Recognition of a polar helical site on DrsE by a nanobody

A surface rich in amides and charged groups poses a problem for any binder: its side chains are already well served by water, and each one that is buried needs a new partner. The site considered here, on the sulfur reductase DrsE from Thermoprotei, is of this kind. It comprises two helical segments and the loops that follow them, with a few aliphatic side chains among many polar ones.

The target sequence is: MYRIVVQINDAEKLASSLNSVINLRNDLQDAEIEVVFHQSAIKALLKNGNFVNTINDLISHRITVVGCRNSLNSQRLTEDMLLQGVKVVQAGVGEIVRKQAEGWIYLKL

The starting nanobody (VHH) sequence is: EVQLVESGGGLVQPGRSLTLSCAASGFPVSGYAMGWYRQAPGKQRELVAAISFSKTKYADSVKGRFTISRDNAKNSIYLQMNSLRPEDTALYYCARLTNFSLSESADVWGQGTQVTVSS

Predicted complex (target, then binder):
Amino acid sequence: MYRIVVQINDAEKLASSLNSVINLRNDLQDAEIEVVFHQSAIKALLKNGNFVNTINDLISHRITVVGCRNSLNSQRLTEDMLLQGVKVVQAGVGEIVRKQAEGWIYLKL
Amino acid sequence: EVQLVESGGGLVQPGRSLTLSCAASGFPVSGYAMGWYRQAPGKQRELVAAISFSKTKYADSVKGRFTISRDNAKNSIYLQMNSLRPEDTALYYCARLTNFSLSESADVWGQGTQVTVSS
Repeated sequence: MYRIVVQINDAEKLASSLNSVINLRNDLQDAEIEVVFHQSAIKALLKNGNFVNTINDLISHRITVVGCRNSLNSQRLTEDMLLQGVKVVQAGVGEIVRKQAEGWIYLKL
Repeated sequence: EVQLVESGGGLVQPGRSLTLSCAASGFPVSGYAMGWYRQAPGKQRELVAAISFSKTKYADSVKGRFTISRDNAKNSIYLQMNSLRPEDTALYYCARLTNFSLSESADVWGQGTQVTVSS
């Protein structure tokens, strides 16, 4: 069983990045998957954004969705603007480092 | 306890339709790749239909005739079988898949429901 931490940081690549996460879950049904959104990609997690259905689908398929508080702040967004079920950490890159230190496989999408 | 229970099998004439149901307990069908397998006497078990996210897959032998669907509120999946043929005769199993590929394996199986297509 794999444990995988995925980095997504570019809003302009969100459609392709999110499709790759779906393909990952489909290929590895029993994997533990965490996806960390930071920088401009934090916008994918907004209640009023363009990816609401996709993010909700990821969560329902047992994917942990994590947002970066530092990225929220730099985008002038607040945690209450995020979809239900999104977890928030102070720094997305710190979360990715901690997961790798715990033995998680790192993927950049 | 994780469990799958199939229903809806029976004896039908060629060309007729039948709907199989699979009720899941212990886990939400919405969060997993789910599928229908069948096994005819003396043959290997084969995947006939699968569903995950918004995607479906079908064996070539059933494309256009069978439809897999999911009802998350009832925690169930279904197999609508139209234009049934004698070669569709088999024991049909609902399964929770370990991946969403053609050479799939499953980690949860139902007991099976018999479909017999005969004049």

All structures and binding outcomes described here are computed, not measured. Residues are numbered sequentially along each chain, without an antibody numbering scheme. Each design is made from, and compared with, the best one so far, called the parent.

The first design carries G31I, in the binder's CDR1 loop, where the backbone of Gly31 hydrogen-bonds to target Arg62. If the binder is given this mutation, it is predicted to bind far worse. No reliable model of the complex emerges. Glycine fits tight spaces and adopts backbone angles that a β-branched residue resists, and either property may matter here.

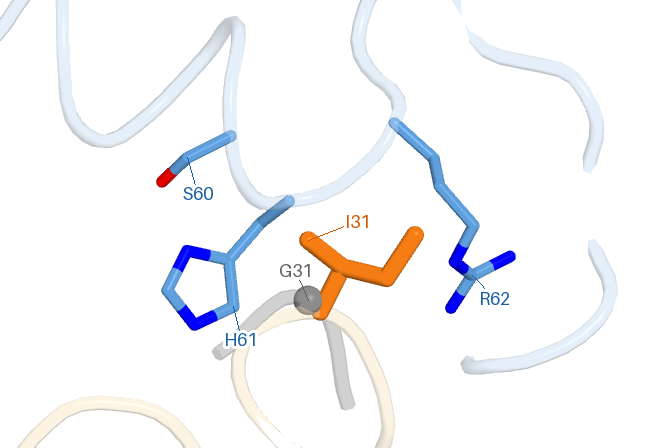
G31I beside target Ser60, His61 and Arg62, with the old residue in gray, the new one in orange and the target's residues in blue. Only one of the repeated predictions is pictured each time, with dashes for its possible hydrogen bonds; a bond that most other predictions lack is treated as absent in the text.

S30L alters the neighboring CDR1 residue, Ser30, whose backbone hydrogen-bonds to target His61. The thing to know about this mutation is that it leaves the predicted interaction about the same. Leu30 keeps the backbone bond and also rests against target Ser60, but a hydrocarbon laid on a small polar residue apparently earns little. The parent is unchanged.

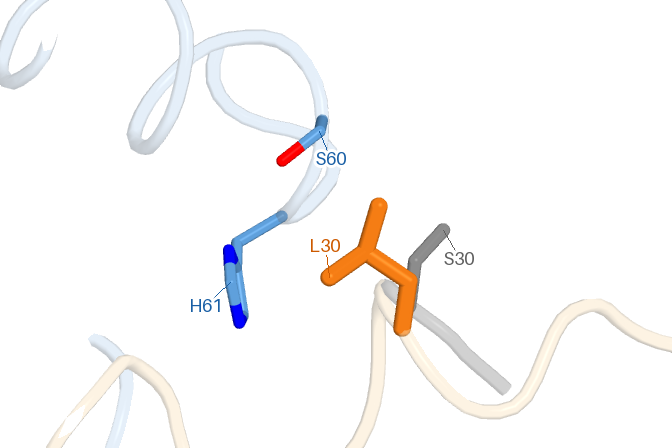
S30L with target Ser60 and His61.

S30Q puts a longer polar side chain in place of the same serine, above its backbone bond to target His61. Predicted affinity stays near that of the parent. Gln30, like leucine, preserves the bond and reaches target Ser60, which suggests that the main chain does the useful work at this position. Serine is retained.

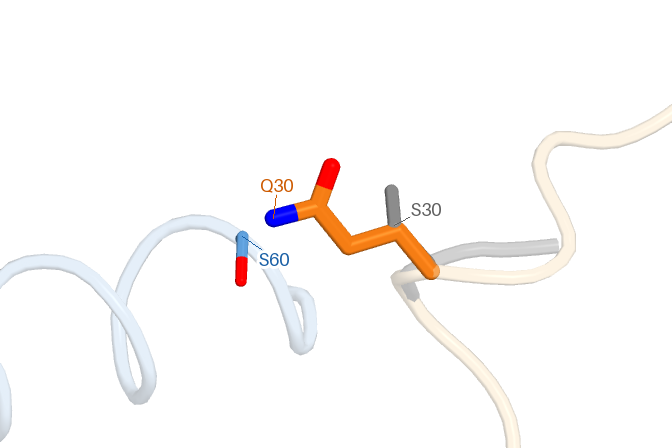
S30Q with target Ser60.

F53I falls in CDR2. The binder's Phe53 lies against Ile22, Arg25 and Asn26 of one target helix and Asp57, Leu58 and His61 of the other, and its backbone hydrogen-bonds to His61. Set against the parent, the design is computed to be far worse. It has no well-defined binding mode. Isoleucine is amply hydrophobic, so the likely deficit is shape: a short, branched chain cannot span the helices as a flat ring does.

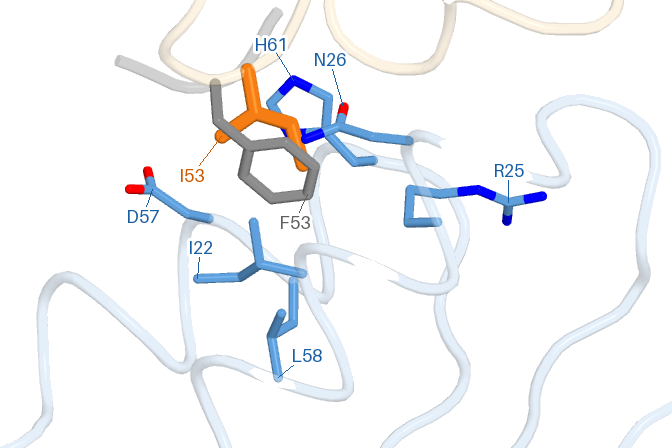
F53I among target Ile22, Arg25, Asn26, Asp57, Leu58 and His61.

K55R, also in CDR2, replaces a lysine that hydrogen-bonds to target Asn23. The mutation strengthens predicted binding. Arg55 keeps the bond to Asn23, adds one to target Asn19 and lies along target Ile22. Since the charge is unchanged, the gain probably comes from the broad guanidinium group, whose donors can bridge amides on successive turns of a helix. This design becomes the parent.

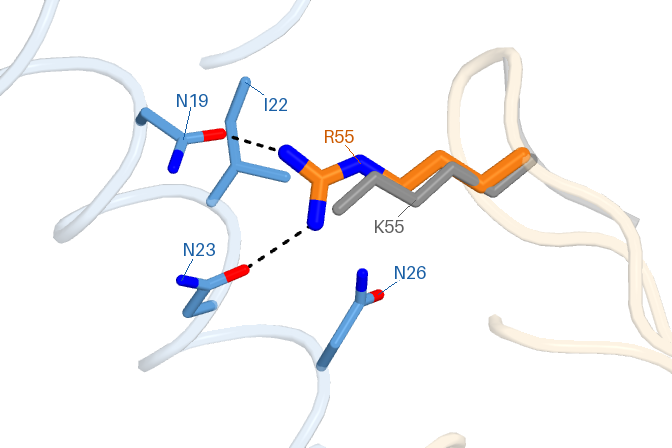
K55R with target Asn19, Ile22, Asn23 and Asn26.

F53Q substitutes an amide for the binder's ring between the two target helices. Binding under this mutation is predicted to be severely impaired, and the nanobody cannot be placed with confidence. Glutamine might seem suited to so polar a neighborhood, but it presumably makes a poor cover for target Ile22 and Leu58.

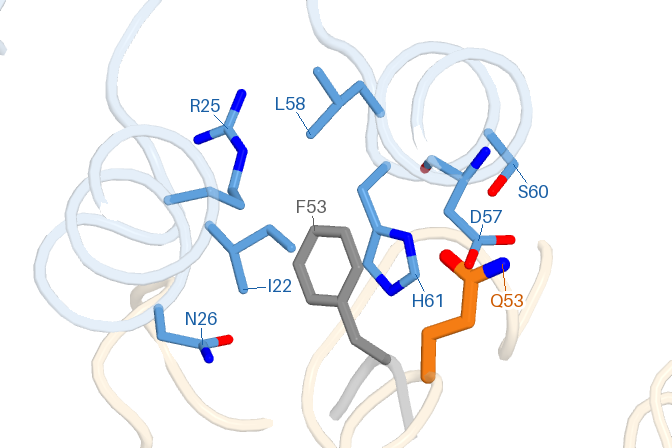
F53Q laid onto the parent's pose, with target residues including Ile22, Asn26, Leu58 and His61.

Y32E/A33T changes adjacent CDR1 residues. Tyr32 leans on target Arg62, while Ala33 sits against target Gln29 and hydrogen-bonds to it through the backbone. Given this pair, the binder is expected to bind far worse. The modelled complex is too uncertain to show new contacts. Loss of the aromatic surface or crowding by threonine could be responsible, and the design does not separate the two.

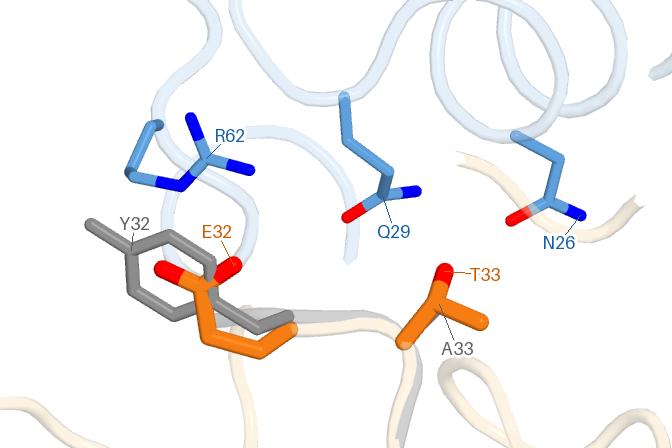
Y32E/A33T laid onto the parent's pose, near target Asn26, Gln29 and Arg62.

F53T places a small hydroxyl-bearing residue where the binder's phenylalanine reaches from target Ile22 to His61. The essential point is that it greatly weakens the predicted interaction. No dependable pose results. Threonine probably leaves much of the ring's space empty, consistent with a need for both size and shape.

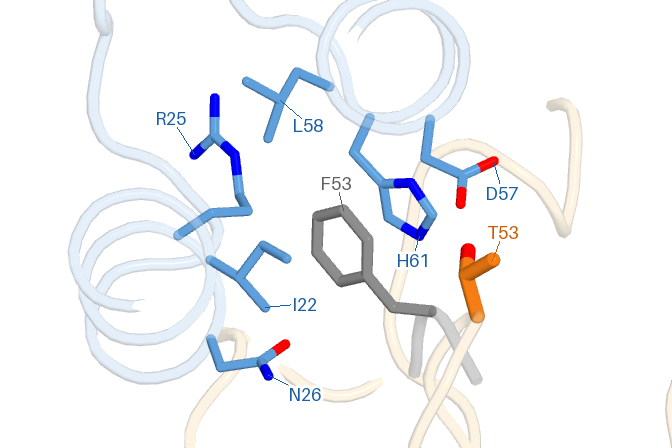
F53T superimposed on the parent's pose, among target Ile22, Arg25, Asn26, Asp57, Leu58 and His61.

L97H lies at the start of CDR3, where Leu97 only grazes target Gln29. Predicted affinity falls far below that of the parent, with no settled arrangement of the two proteins. So slight a contact does not explain the loss. The leucine may instead support the conformation of the binder's own loops.

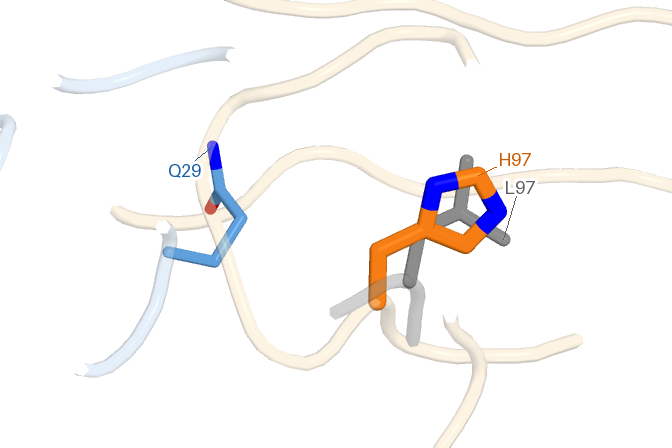
L97H superimposed on the parent's pose, beside target Gln29.

T98L/N99R continues along CDR3. Thr98 makes a main-chain to main-chain hydrogen bond with target Gln29, and Asn99 rests against target Asp27. In the computed comparison with the parent, this design is better. Leu98 preserves the backbone bond, while Arg99 keeps the contact with Asp27 and forms a salt bridge to it. The new ion pair is a plausible source of the gain, although neither mutation is tested alone. Both join K55R in the new parent.

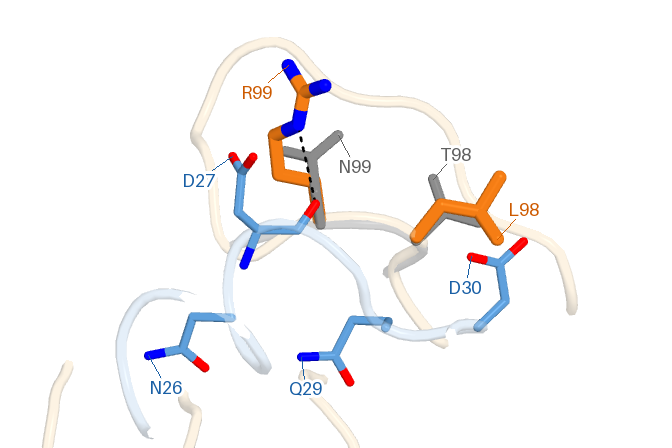
T98L/N99R with target Asn26, Asp27, Gln29 and Asp30.

S30Y/G31Y puts aromatic rings on the CDR1 residues whose backbones bond to target His61 and Arg62. The pair sharply weakens predicted binding and yields no trustworthy pose. Because position 30 accepts leucine and glutamine, whereas position 31 does not accept isoleucine, loss of the glycine is the likelier cause, though Tyr30 may contribute.

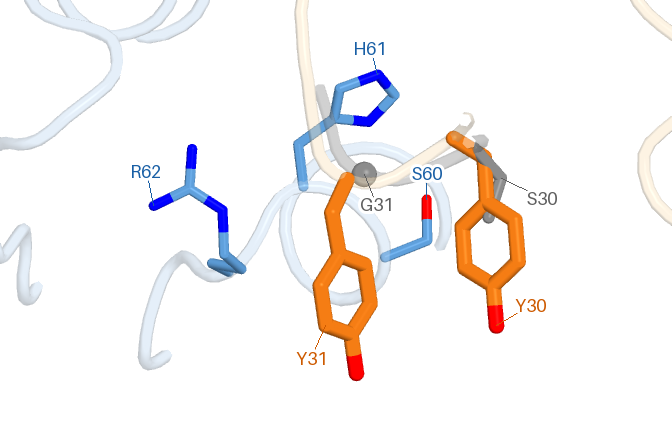
S30Y/G31Y with target Ser60, His61 and Arg62.

Y32D exchanges the CDR1 tyrosine that lies against target Arg62 for a short carboxylate. Modelled binding under this mutation is greatly impaired, and the binder's position becomes uncertain. An opposite charge near an arginine does not guarantee a useful salt bridge. Aspartate is costly to desolvate and lacks the broad face that tyrosine offers, a reading that also fits the earlier design containing Y32E.

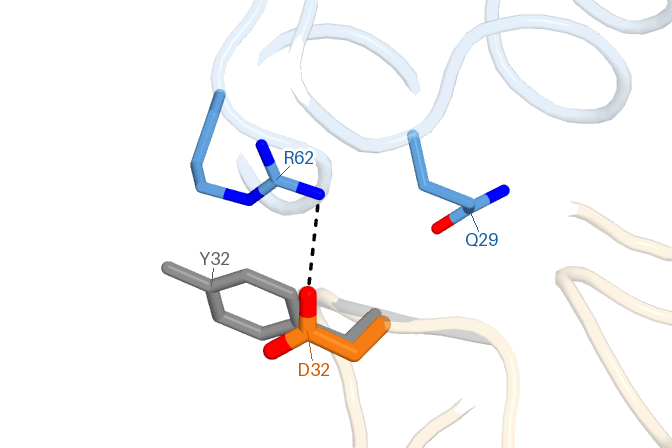
Y32D with target Gln29 and Arg62.

F53Y adds only a hydroxyl to the CDR2 ring that contacts target Ile22, Leu58 and their neighbors. If the binder receives this mutation, it is expected to bind far worse. No convincing complex is obtained. The tip of the ring probably points into a confined, nonpolar space where a hydroxyl finds neither room nor a partner, so aromatic character alone seems insufficient.

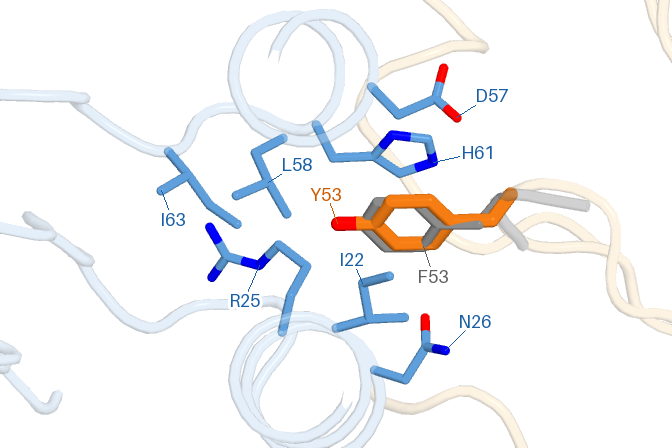
F53Y among target residues including Ile22, Arg25, Leu58, His61 and Ile63.

S52Q/L98I involves two binder loops. Ser52 in CDR2 hydrogen-bonds to target Asn26, and Leu98 in CDR3 pairs its backbone with that of target Gln29. What matters about this combination is that it greatly weakens the predicted interaction, leaving the binding geometry unresolved. Glutamine may be too long to reproduce the serine's bond. Position 98 has already accommodated β-branched threonine, but isoleucine cannot be cleared on that ground alone.

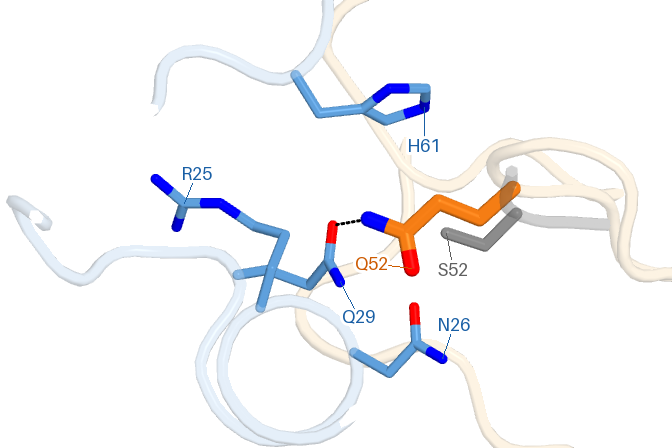
S52Q with target Arg25, Asn26, Gln29 and His61.

G31F/Y32F changes the CDR1 residues that meet target Arg62, the glycine through its backbone and the tyrosine through packing. Predicted affinity is much diminished relative to the parent. New contacts cannot be assigned reliably. The result agrees with the other replacements of Gly31, and leaves open whether the hydroxyl of Tyr32 is dispensable.

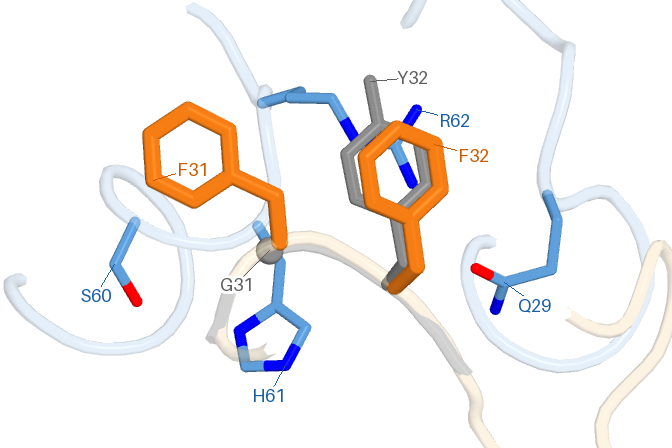
G31F/Y32F with target Gln29, Ser60, His61 and Arg62.

E104G removes the side chain of a CDR3 glutamate that has no persistent contact with the target. Compared with the parent, the design is predicted to bind better. Gly104 makes no lasting contact either, so the interface contacts offer no explanation. Glycine may let the loop settle more easily, or removing a negative charge may ease the approach to target Asp27 and Asp30. The mutation is carried forward in the new parent.

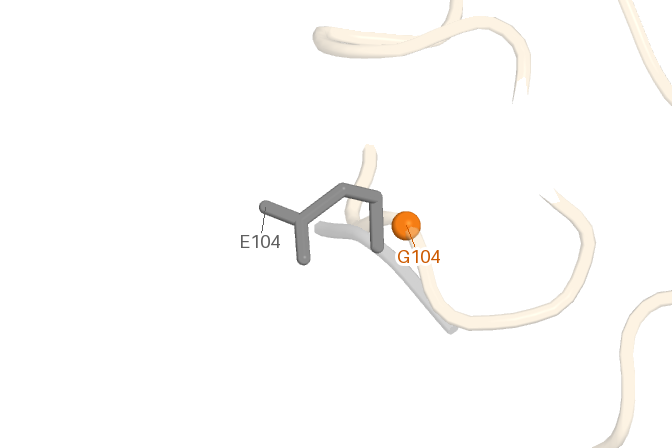
E104G, with no target residue close enough to be drawn.

G31V/A33T introduces β-branched residues on both sides of the binder's Tyr32. Gly31 bonds through its backbone to target Arg62, and Ala33 both touches and hydrogen-bonds to target Gln29. These mutations weaken predicted binding severely, and no clear pose is found. Each position has appeared in an unfavorable design before, which suggests a closely fitted loop, but the effect of A33T alone remains unknown.

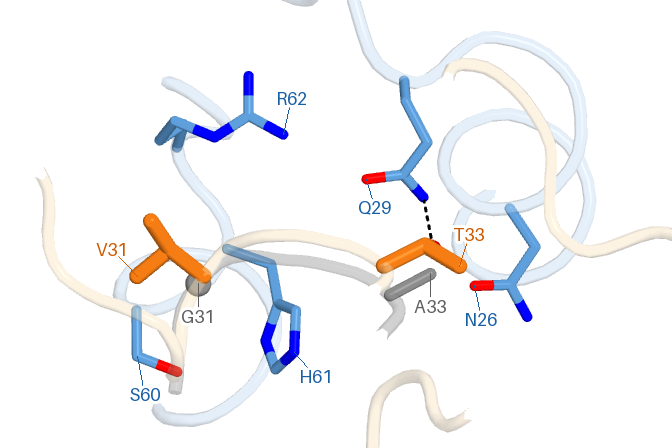
G31V/A33T with target Asn26, Gln29, Ser60, His61 and Arg62.

F53L/F100R replaces two binder rings. Phe53 spans the target helices, while Phe100 in CDR3 lies against target Asn26 and shares a main-chain hydrogen bond with it. Binding under this pair is predicted to be heavily impaired, with no credible placement of the nanobody. Leucine at position 53 could account for this, given the other substitutions there, although losing the packing of Phe100 may also be costly.

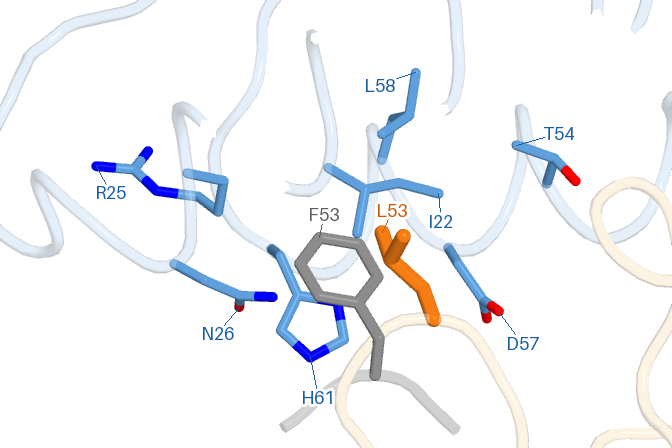
F53L among target residues including Ile22, Arg25, Asn26, Asp57, Leu58 and His61.

The best design of the series is K55R/T98L/N99R/E104G. It is predicted to bind far better than the starting nanobody, and its interface is modelled with confidence.

Its sequence is: EVQLVESGGGLVQPGRSLTLSCAASGFPVSGYAMGWYRQAPGKQRELVAAISFSRTKYADSVKGRFTISRDNAKNSIYLQMNSLRPEDTALYYCARLLRFSLSGSADVWGQGTQVTVSS

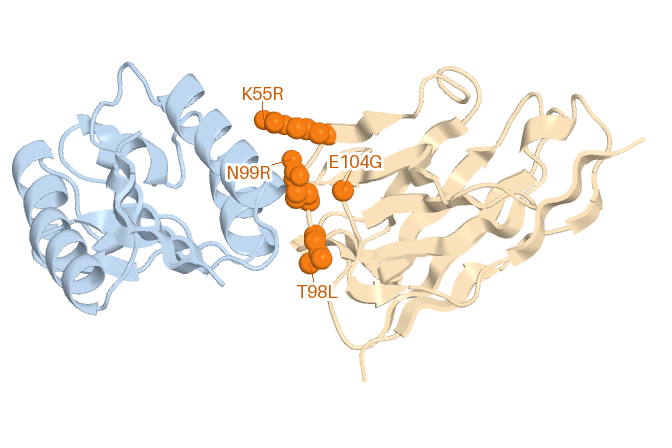
The whole final complex, with the target in pale blue, the binder in pale orange and the side chains that differ from the start as orange spheres.

For this target, the predictions favor a binder that sets an unsubstituted phenyl ring, Phe53, between the two helices and surrounds it with well-matched polar contacts. Arginine suits position 55, where it bridges target Asn19 and Asn23. Arg99, introduced together with Leu98, pairs with target Asp27. In CDR1 the predictions favor glycine at 31 and tyrosine at 32, both facing target Arg62. Binder positions 30 and 98 hydrogen-bond through the main chain and allow some variety of side chain. At or beyond the edge of the interface, leucine is preferred to histidine at 97, and glycine to glutamate at 104.

The changes to avoid, on these predictions, are a smaller, more polar or hydroxylated residue at 53, a bulky side chain at 31 and an acid at 32. The binder's small Ala33, against target Gln29, and its Ser52 and Phe100, against target Asn26, are prudently kept, although the evidence for them comes only from paired mutations.